Designing a minibinder for an Acidobacteriota ribonuclease P protein

A lone tyrosine stands out among the arginines and lysines of this site, offering an aromatic ring on a strongly positive surface. It belongs to our target, the protein component of ribonuclease P from Acidobacteriota. The structures and binding outcomes described here all come from computation, and none has been measured.

Target sequence: MRPDPRLRKRSEFQLVYNRGMRVPGRFVVLFGLAHTGGACRLGITVSRKVGTAVVRNRARRRIRELFRRQPATSLFAGDVVVNARRACAGVRWSELEQDFTQCLARLVTKAARDASQSGC

Starting binder, a helical chain of 93 residues: MSAIDRFYESVENAKSDEEVVEALRQLSDEDRAELREDYDFPPHEPDEDDFARARKNLAEMRAEGGFDADDLLDFLLMGGGFSPANVEELLAE

Here is the predicted structure of the unmutated complex.
């Protein structure tokens, strides 16, 4: 059973958005900020443009489930914020899963690249 | 249709930064307060470094292509915590 650490404070969300790396997808945009000690934490942002409260809550649940299913080897120590695009509202699970997974892989790659030493 | 719904329609259809600025200008103070609730963060107080970082990030995102007014609004308001007035300042240049 994996802990469910979440971003809770406004300042944590703002720091990730302002200082993190951005990876845009078709249905989501991921922001990531590495270097927190401990587990990867998740924040989710969904505005009224995505739909009604029911639609927005479903988007949050699906994104949270996708994050929960990620193996630890596909995460990084840090904070991830997932922003739902308008198209997230009607997307099929398989398409959302593919988009999220590809974006997360790209985000991890960007974090690893930025951590590389000089001497290339 | 509420003022916020009209605002989101205007942004979806915007073809320039000026059209996004105009959509923001149409909002009353009450509507702007409601918009902030949509973005789930109170505006922070950006300084010159915050604006410089935002402009750098925007330039990178525009160079990638496929960056629309929705992406602009979401990045600045939702993530950055910029108020609508701050967004107007960024985009008026």
């Amino acid at each position: 059973m994996r802990p469910d650490p979440r971003l809770r404070k406004r300042s944590e969300f703002q720091l990730v958005y302002n200082r993190g790396m951005r990876v845009p997808g078709r249905f989501v945009v991921l922001f990531g900020l590495a270097h927190t000690g401990g587990a990867c934490r998740l924040g989710i942002t969904v505005s009224r443009k995505v739909g009604t409260a029911v639609v927005r809550n479903r988007a949050r649940r699906r994104i949270r489930e996708l994050f929960r299913r990620q193996p630890a080897t596909s995460l990084f120590a840090g904070d991830v914020v997932v922003n739902a695009r308008r198209a997230c509202a009607g997307v099929r699970w398989s398409e959302l899963e593919q988009d999220f997974t590809q974006c997360l892989a790209r985000l991890v790659t960007k974090a690893a690249r930025d951590a590389s030493q000089s001497g290339c | 249709m509420s003022a916020i719904d009209r605002f989101y329609e205007s942004v979806e259809n915007a073809k320039s930064d000026e059209e996004v600025v105009e959509a923001l200008r149409q909002l009353s103070d009450e509507d702007r307060a409601e918009l902030r609730e949509d973005y789930d963060f109170p505006p922070h107080e950006p300084d010159e470094d915050d604006f410089a970082r935002a402009r750098k990030n925007l330039a990178e995102m525009r160079a990638e292509g496929g960056f629309d007014a929705d992406d602009l609004l979401d990045f600045l308001l939702m993530g950055g915590g910029f108020s609508p007035a701050n967004v107007e300042e960024l985009l008026a240049e």

Each trial makes one or two replacements in the template, meaning the best design so far, and is judged against it.

Trial 1. Is binding preserved with glutamate in place of Arg53 and serine in place of Asp74? The binder's Arg53, in helix 4, rests against the target's Asn18 and like-charged Arg19, while Asp74, in helix 5, forms a salt bridge with the target's Lys49. Prediction: no, it is greatly reduced. The variant has no reliable docking position. Losing the bridge to Lys49 is a plausible cause, but the two replacements cannot be separated.

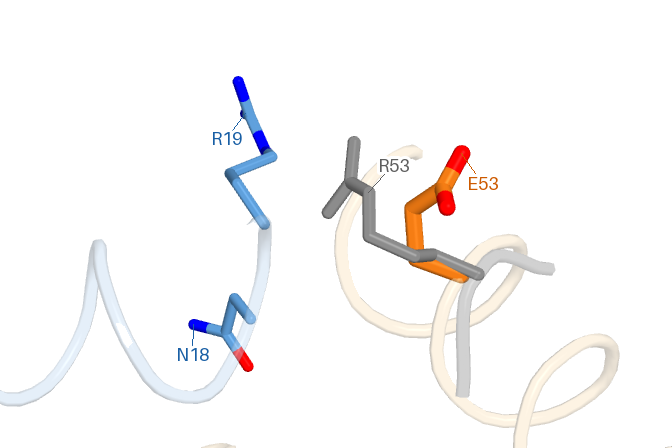
Glutamate in place of Arg53, laid onto the template's pose near Asn18 and Arg19, with the old side chain gray, the new one orange and target residues blue. Dashes in these pictures mark polar contacts in a single prediction; the discussion ignores those that don't recur across predictions.

Trial 2. Do glutamine in place of Glu12 and tyrosine in place of Phe75 improve, impair or maintain binding? Glu12, in helix 1, pairs with the target's Arg86, and Phe75, in helix 5, lies against the target's Phe31. Prediction: they likely improve it greatly. Gln12 still touches Arg86, without the salt bridge, and Tyr75 settles against the target's Tyr17. The binder's Asn57 gains a hydrogen bond to the Asn18 backbone, and its Glu60 a bridge to Arg22. A ring with a polar tip may suit this partly polar patch, though neither replacement can claim the credit alone. Both enter the template.

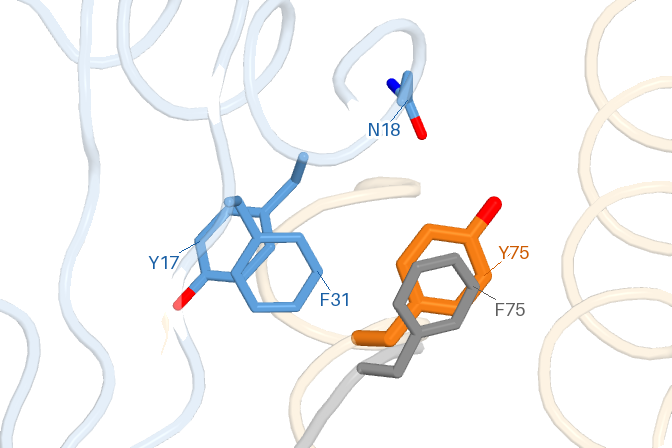
Tyrosine in place of Phe75, with the target's Tyr17, Asn18 and Phe31.

Trial 3. What is the expected outcome of serine in place of Asp50, a helix 4 residue with no lasting target contact? Prediction: binding is likely impaired relative to the template. Ser50 only grazes the target's Asn18, and salt bridges shift elsewhere. The local contacts offer little explanation, though losing negative charge may weaken attraction to this positive surface.

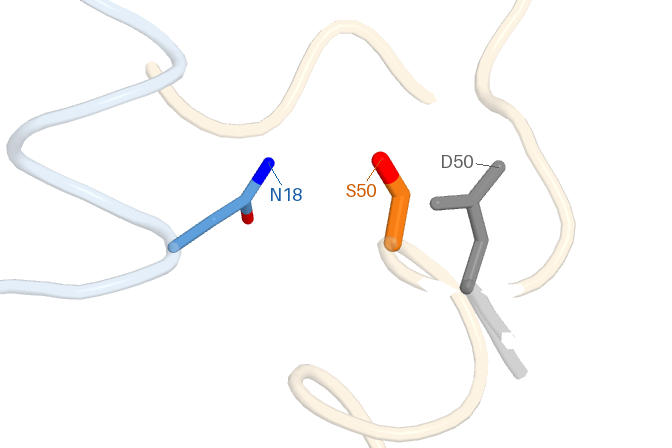
Serine in place of Asp50, with the target's Asn18.

Trial 4. Is alanine in place of Met78 an upgrade? This helix 5 methionine lies across the target's Tyr17 and Thr45. Prediction: no, more of a sidegrade. Ala78 still touches Tyr17, and the binder's Tyr39 takes up contact with Thr45, perhaps compensating for the shorter side chain. The template keeps its methionine.

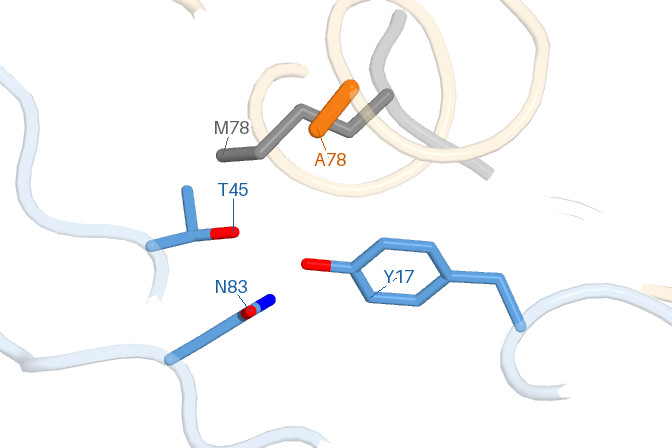
Alanine in place of Met78, with the target's Tyr17, Thr45 and Asn83.

Trial 5. How does predicted affinity change with asparagine in place of Asp68, a loop residue that forms a salt bridge with the target's Arg85? Prediction: it falls. Asn68 hardly reaches Arg85, and the binder's neighboring Phe67 comes away from Arg22 and Pro24. The amide is similar in size but neutral, so the charge may have helped hold this loop down.

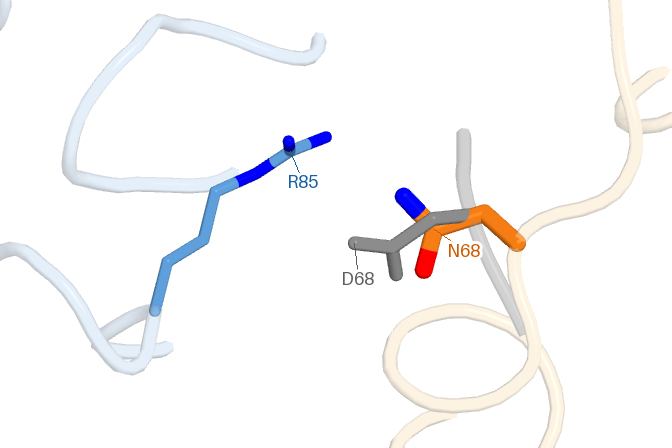
Asparagine in place of Asp68, with the target's Arg85.

Trial 6. Is binding preserved with isoleucine in place of Val11, a helix 1 residue that just brushes the target's Arg86? Prediction: no, it is reduced. Ile11 makes no lasting target contact, and the binder's Phe67 again leaves Arg22 and Pro24. The extra bulk might disturb the binder's own packing, but the contacts do not establish a cause.

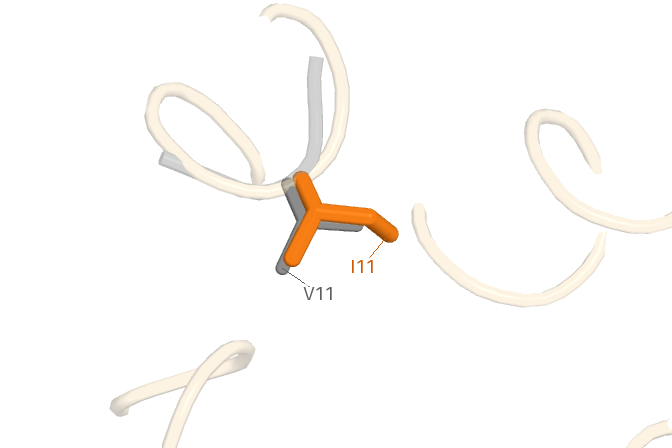
Isoleucine in place of Val11, with no target residue close enough to be drawn.

Trial 7. Does alanine in place of Gly79 improve, impair or maintain binding? The backbone of this helix 5 glycine hydrogen bonds to the target's Asn18. Prediction: it likely impairs binding severely. Ala79 merely skims the target's Gln14, and both its own bond to Asn18 and the one from the binder's Asn57 are missing. The helix seems to approach too closely here to leave room for even a methyl group.

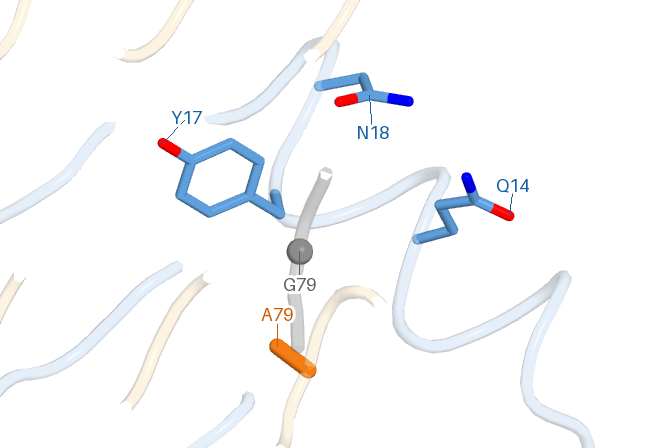
Alanine in place of Gly79, with the target's Gln14, Tyr17 and Asn18.

Trial 8. What should we expect from tryptophan in place of Phe41 and glutamine in place of Asn57? Phe41, in a loop, lightly touches the target's Arg10, while Asn57, in helix 4, bonds to the backbone of Asn18. Prediction: binding is likely impaired relative to the template. Trp41 leans on Arg10 and Phe13, but Gln57 finds no stable partner. The longer amide may miss the backbone bond, although either replacement could be responsible.

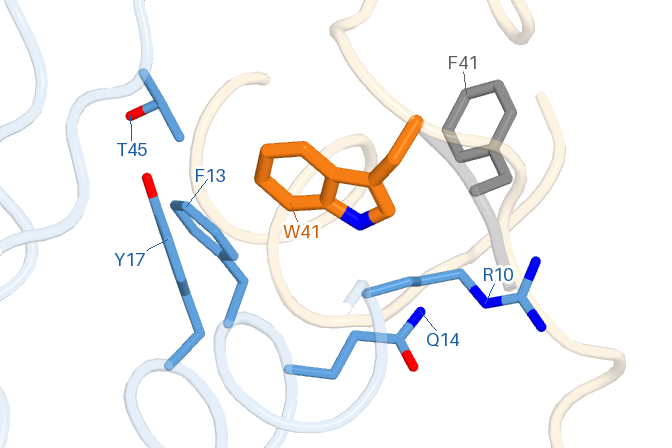
Tryptophan in place of Phe41, with the old binder laid onto the new pose by the target's Arg10, Phe13, Gln14, Tyr17 and Thr45.

Trial 9. Is methionine in place of Arg53, together with glutamate in place of Asp70, an upgrade? Arg53 rests on the target's Asn18, and Asp70, in helix 5, touches Lys49 and Arg86, forming a salt bridge with the latter. Prediction: no, a large downgrade. Met53 contacts Asn18 and Arg19, and Glu70 keeps the bridge but sits less snugly against Arg86. These modest changes do not explain the size of the drop or show which replacement causes it.

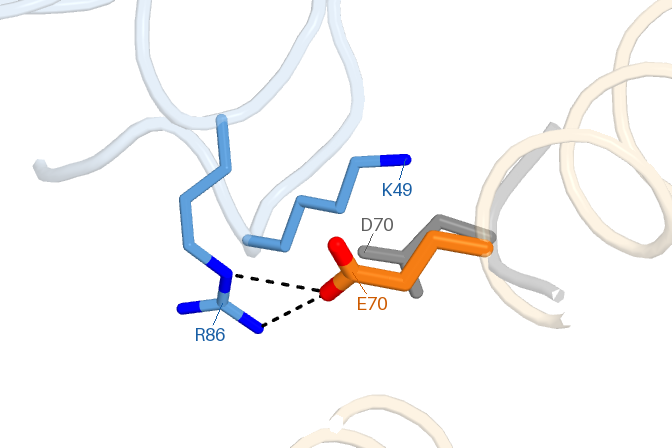
Glutamate in place of Asp70, with the target's Lys49 and Arg86.

Trial 10. What happens to predicted affinity with glutamine in place of Met61, which lies against the target's Arg22 from helix 4? Prediction: it falls. Gln61 still touches Arg22, but the binder's Glu60 and Phe67 both lose hold of that arginine. A nonpolar side chain may be the better support for its long hydrocarbon stem.

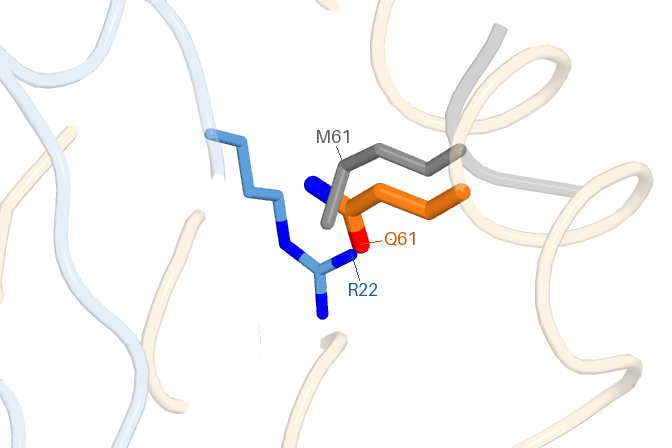
Glutamine in place of Met61, with the target's Arg22.

Trial 11. Is binding preserved with tryptophan in place of Asp74? In the template, this aspartate pairs with the target's Lys49 and hydrogen bonds to Asn83. Prediction: no, it is sharply reduced. No convincing bound arrangement emerges. A bulky ring cannot supply the salt bridge and probably crowds this polar spot.

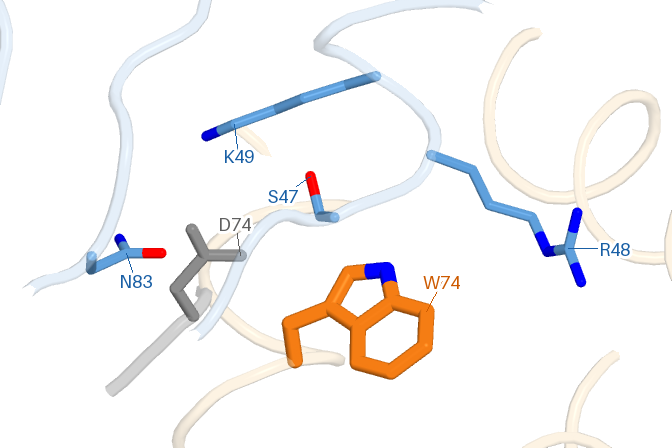
Tryptophan in place of Asp74, with the target's Ser47, Arg48, Lys49 and Asn83.

Trial 12. Does lysine in place of Asp38 improve, impair or maintain binding? Asp38, in helix 3, sits against the target's Arg48 and forms a salt bridge with it. Prediction: it likely impairs binding severely. The variant's placement on the target becomes uncertain. A long, positive side chain facing Arg48 would be expected to repel it.

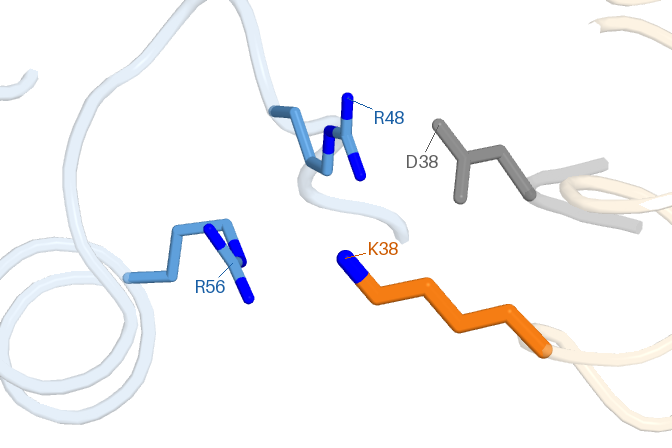
Lysine in place of Asp38, laid onto the template's pose near the target's Arg48 and Arg56.

Trial 13. What is the expected outcome of glutamine in place of Asp74, the partner of the target's Lys49 and Asn83? Prediction: binding is likely impaired relative to the template. Gln74 hydrogen bonds to Lys49 and touches Asn83, while the binder's Asp70 switches its bridge from Arg86 to Lys49. The loss is milder than with tryptophan, suggesting that a polar group does part of the job but a short acid fits best.

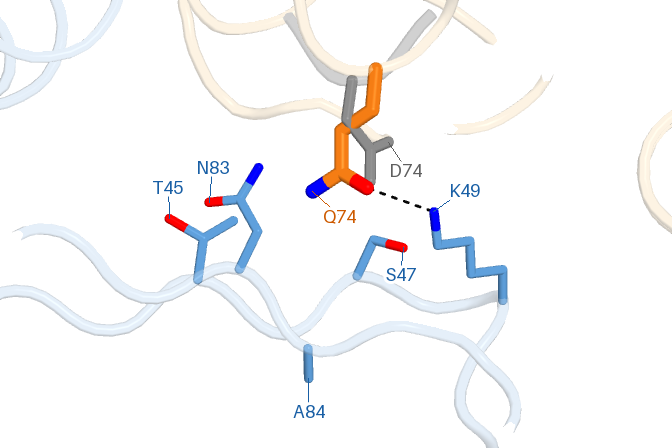
Glutamine in place of Asp74, with the target's Thr45, Ser47, Lys49, Asn83 and Ala84.

Trial 14. Is leucine in place of Tyr8, together with aspartate in place of Gln12, an upgrade? In helix 1, Tyr8 lies against the target's Arg48 and Lys49 and makes a backbone hydrogen bond with Arg86, which Gln12 also touches. Prediction: no, a steep downgrade. The pair leaves no dependable binding pose. Leucine may be a poor substitute for an aromatic ring among positive side chains, but Asp12 could also contribute.

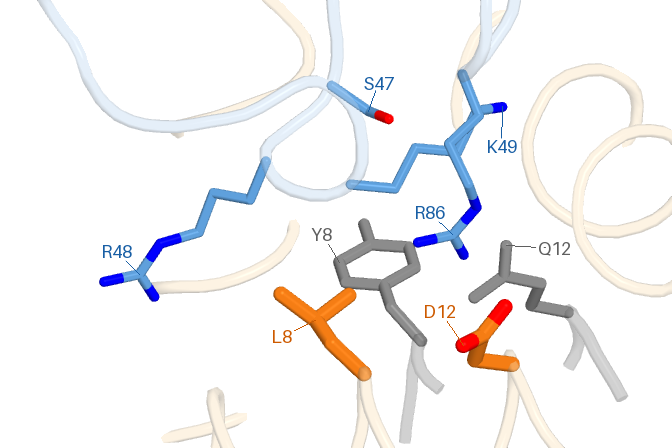
Leucine in place of Tyr8 and aspartate in place of Gln12, with the target's Ser47, Arg48, Lys49 and Arg86.

Trial 15. How does predicted affinity respond to glutamate in place of Asp38 and glutamine in place of Phe67? Asp38 pairs with the target's Arg48, and the loop residue Phe67 covers Arg22, Pro24 and Val29. Prediction: it falls sharply. The binder cannot be placed with confidence. Glutamine probably suits this largely nonpolar patch poorly, and the longer acid at position 38 may also fit badly, but their effects are not separated.

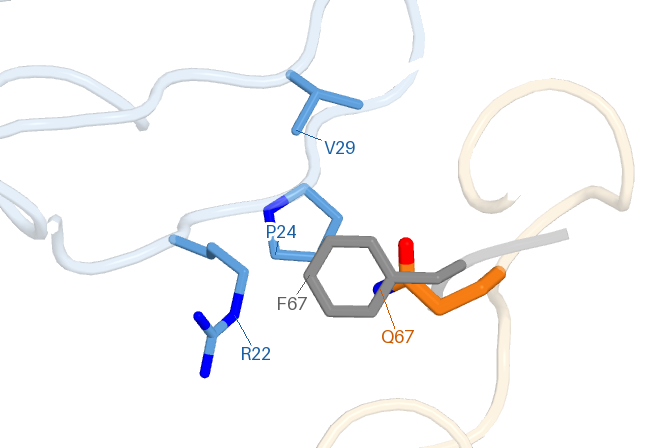
Glutamine in place of Phe67, laid onto the template's pose by the target's Arg22, Pro24 and Val29.

Trial 16. Is binding preserved with lysine in place of Glu60, the helix 4 residue that bridges to the target's Arg22? Prediction: yes, essentially preserved. Lys60 makes no lasting contact, while the binder's Asp71 and the backbone of Gly66 engage Arg22. Having other partners within reach apparently makes this bridge dispensable. The template retains Glu60.

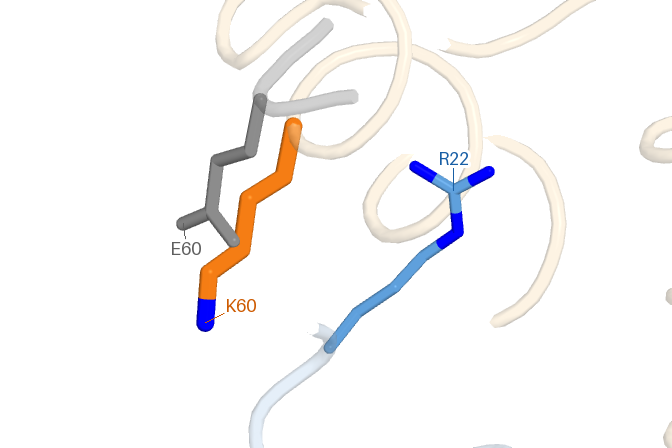
Lysine in place of Glu60, with the target's Arg22.

Trial 17. Does tryptophan in place of both Glu60 and Tyr75 improve, impair or maintain binding? Glu60 pairs with the target's Arg22, and Tyr75 rests on Tyr17. Prediction: it likely impairs binding heavily. Trp60 lies on Arg22, while Trp75 touches Tyr17 and Phe31 and bonds to the Tyr17 backbone. These contacts do not account for the loss. Since Glu60 could be given up in trial 16, bulk at either position is a likelier cause than the missing bridge.

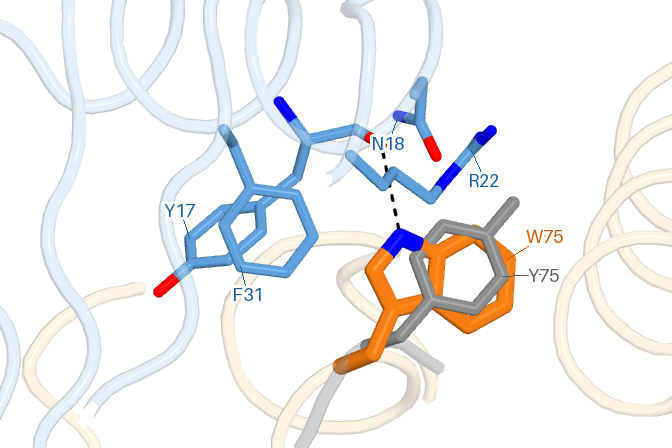
Tryptophan in place of Tyr75, with the target's Tyr17, Asn18, Arg22 and Phe31.

Trial 18. What should we expect from asparagine in place of Asp38, the salt bridge partner of the target's Arg48? Prediction: binding is likely much improved relative to the template. Asn38 stays against Arg48, and their backbones now share a hydrogen bond. The binder's Glu34 and Asp68 lose their bridges to Arg48 and Arg85, but Asp70 gains one to Lys49 and Met78 reaches Ser47. A short, neutral side chain may allow a closer backbone fit that outweighs the lost charge. Asn38 joins the template.

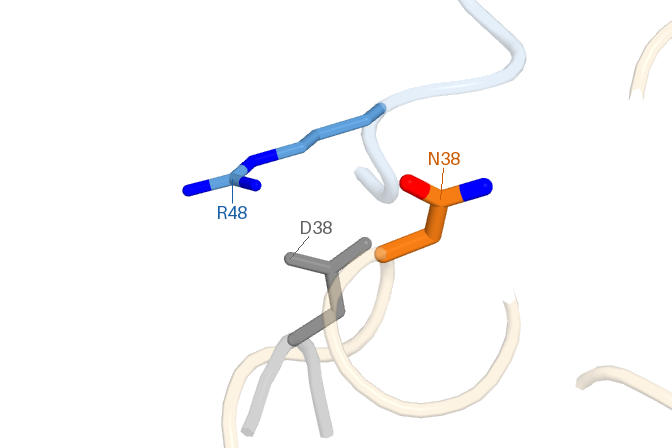
Asparagine in place of Asp38, with the target's Arg48.

The best design overall comes from trial 18 and carries Gln12, Asn38 and Tyr75. It is predicted to bind far better than the starting design, with a confidently modelled interface.

Final sequence: MSAIDRFYESVQNAKSDEEVVEALRQLSDEDRAELRENYDFPPHEPDEDDFARARKNLAEMRAEGGFDADDLLDYLLMGGGFSPANVEELLAE

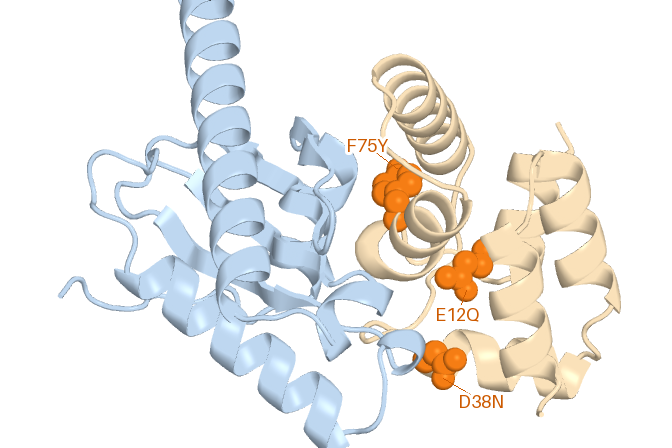
The final complex, with the target pale blue, the binder pale orange and the side chains that differ from the start as orange spheres.

So what does this target want? The predictions favor a binder whose helix 5 carries much of the interface: a short acid at position 74 for the target's Lys49 and Asn83, and glycine at 79 for a close approach to Gln14 and Asn18. Around these, they favor nonpolar Met61 against Arg22, compact Val11, the acids at 50 and 68, and neutral asparagine at 38 beside Arg48. The binder's Tyr8, Asn57, Phe67, Asp70 and Tyr75 also look worth keeping, though they are only ever tested in pairs. Positions 60 and 78 appear more forgiving. The changes to avoid are bulk or loss of charge at 74, even a methyl group at 79, and positive charge at 38. Positive as this target is, the predictions favor well-placed acids and a close backbone fit over a salt bridge at every opportunity.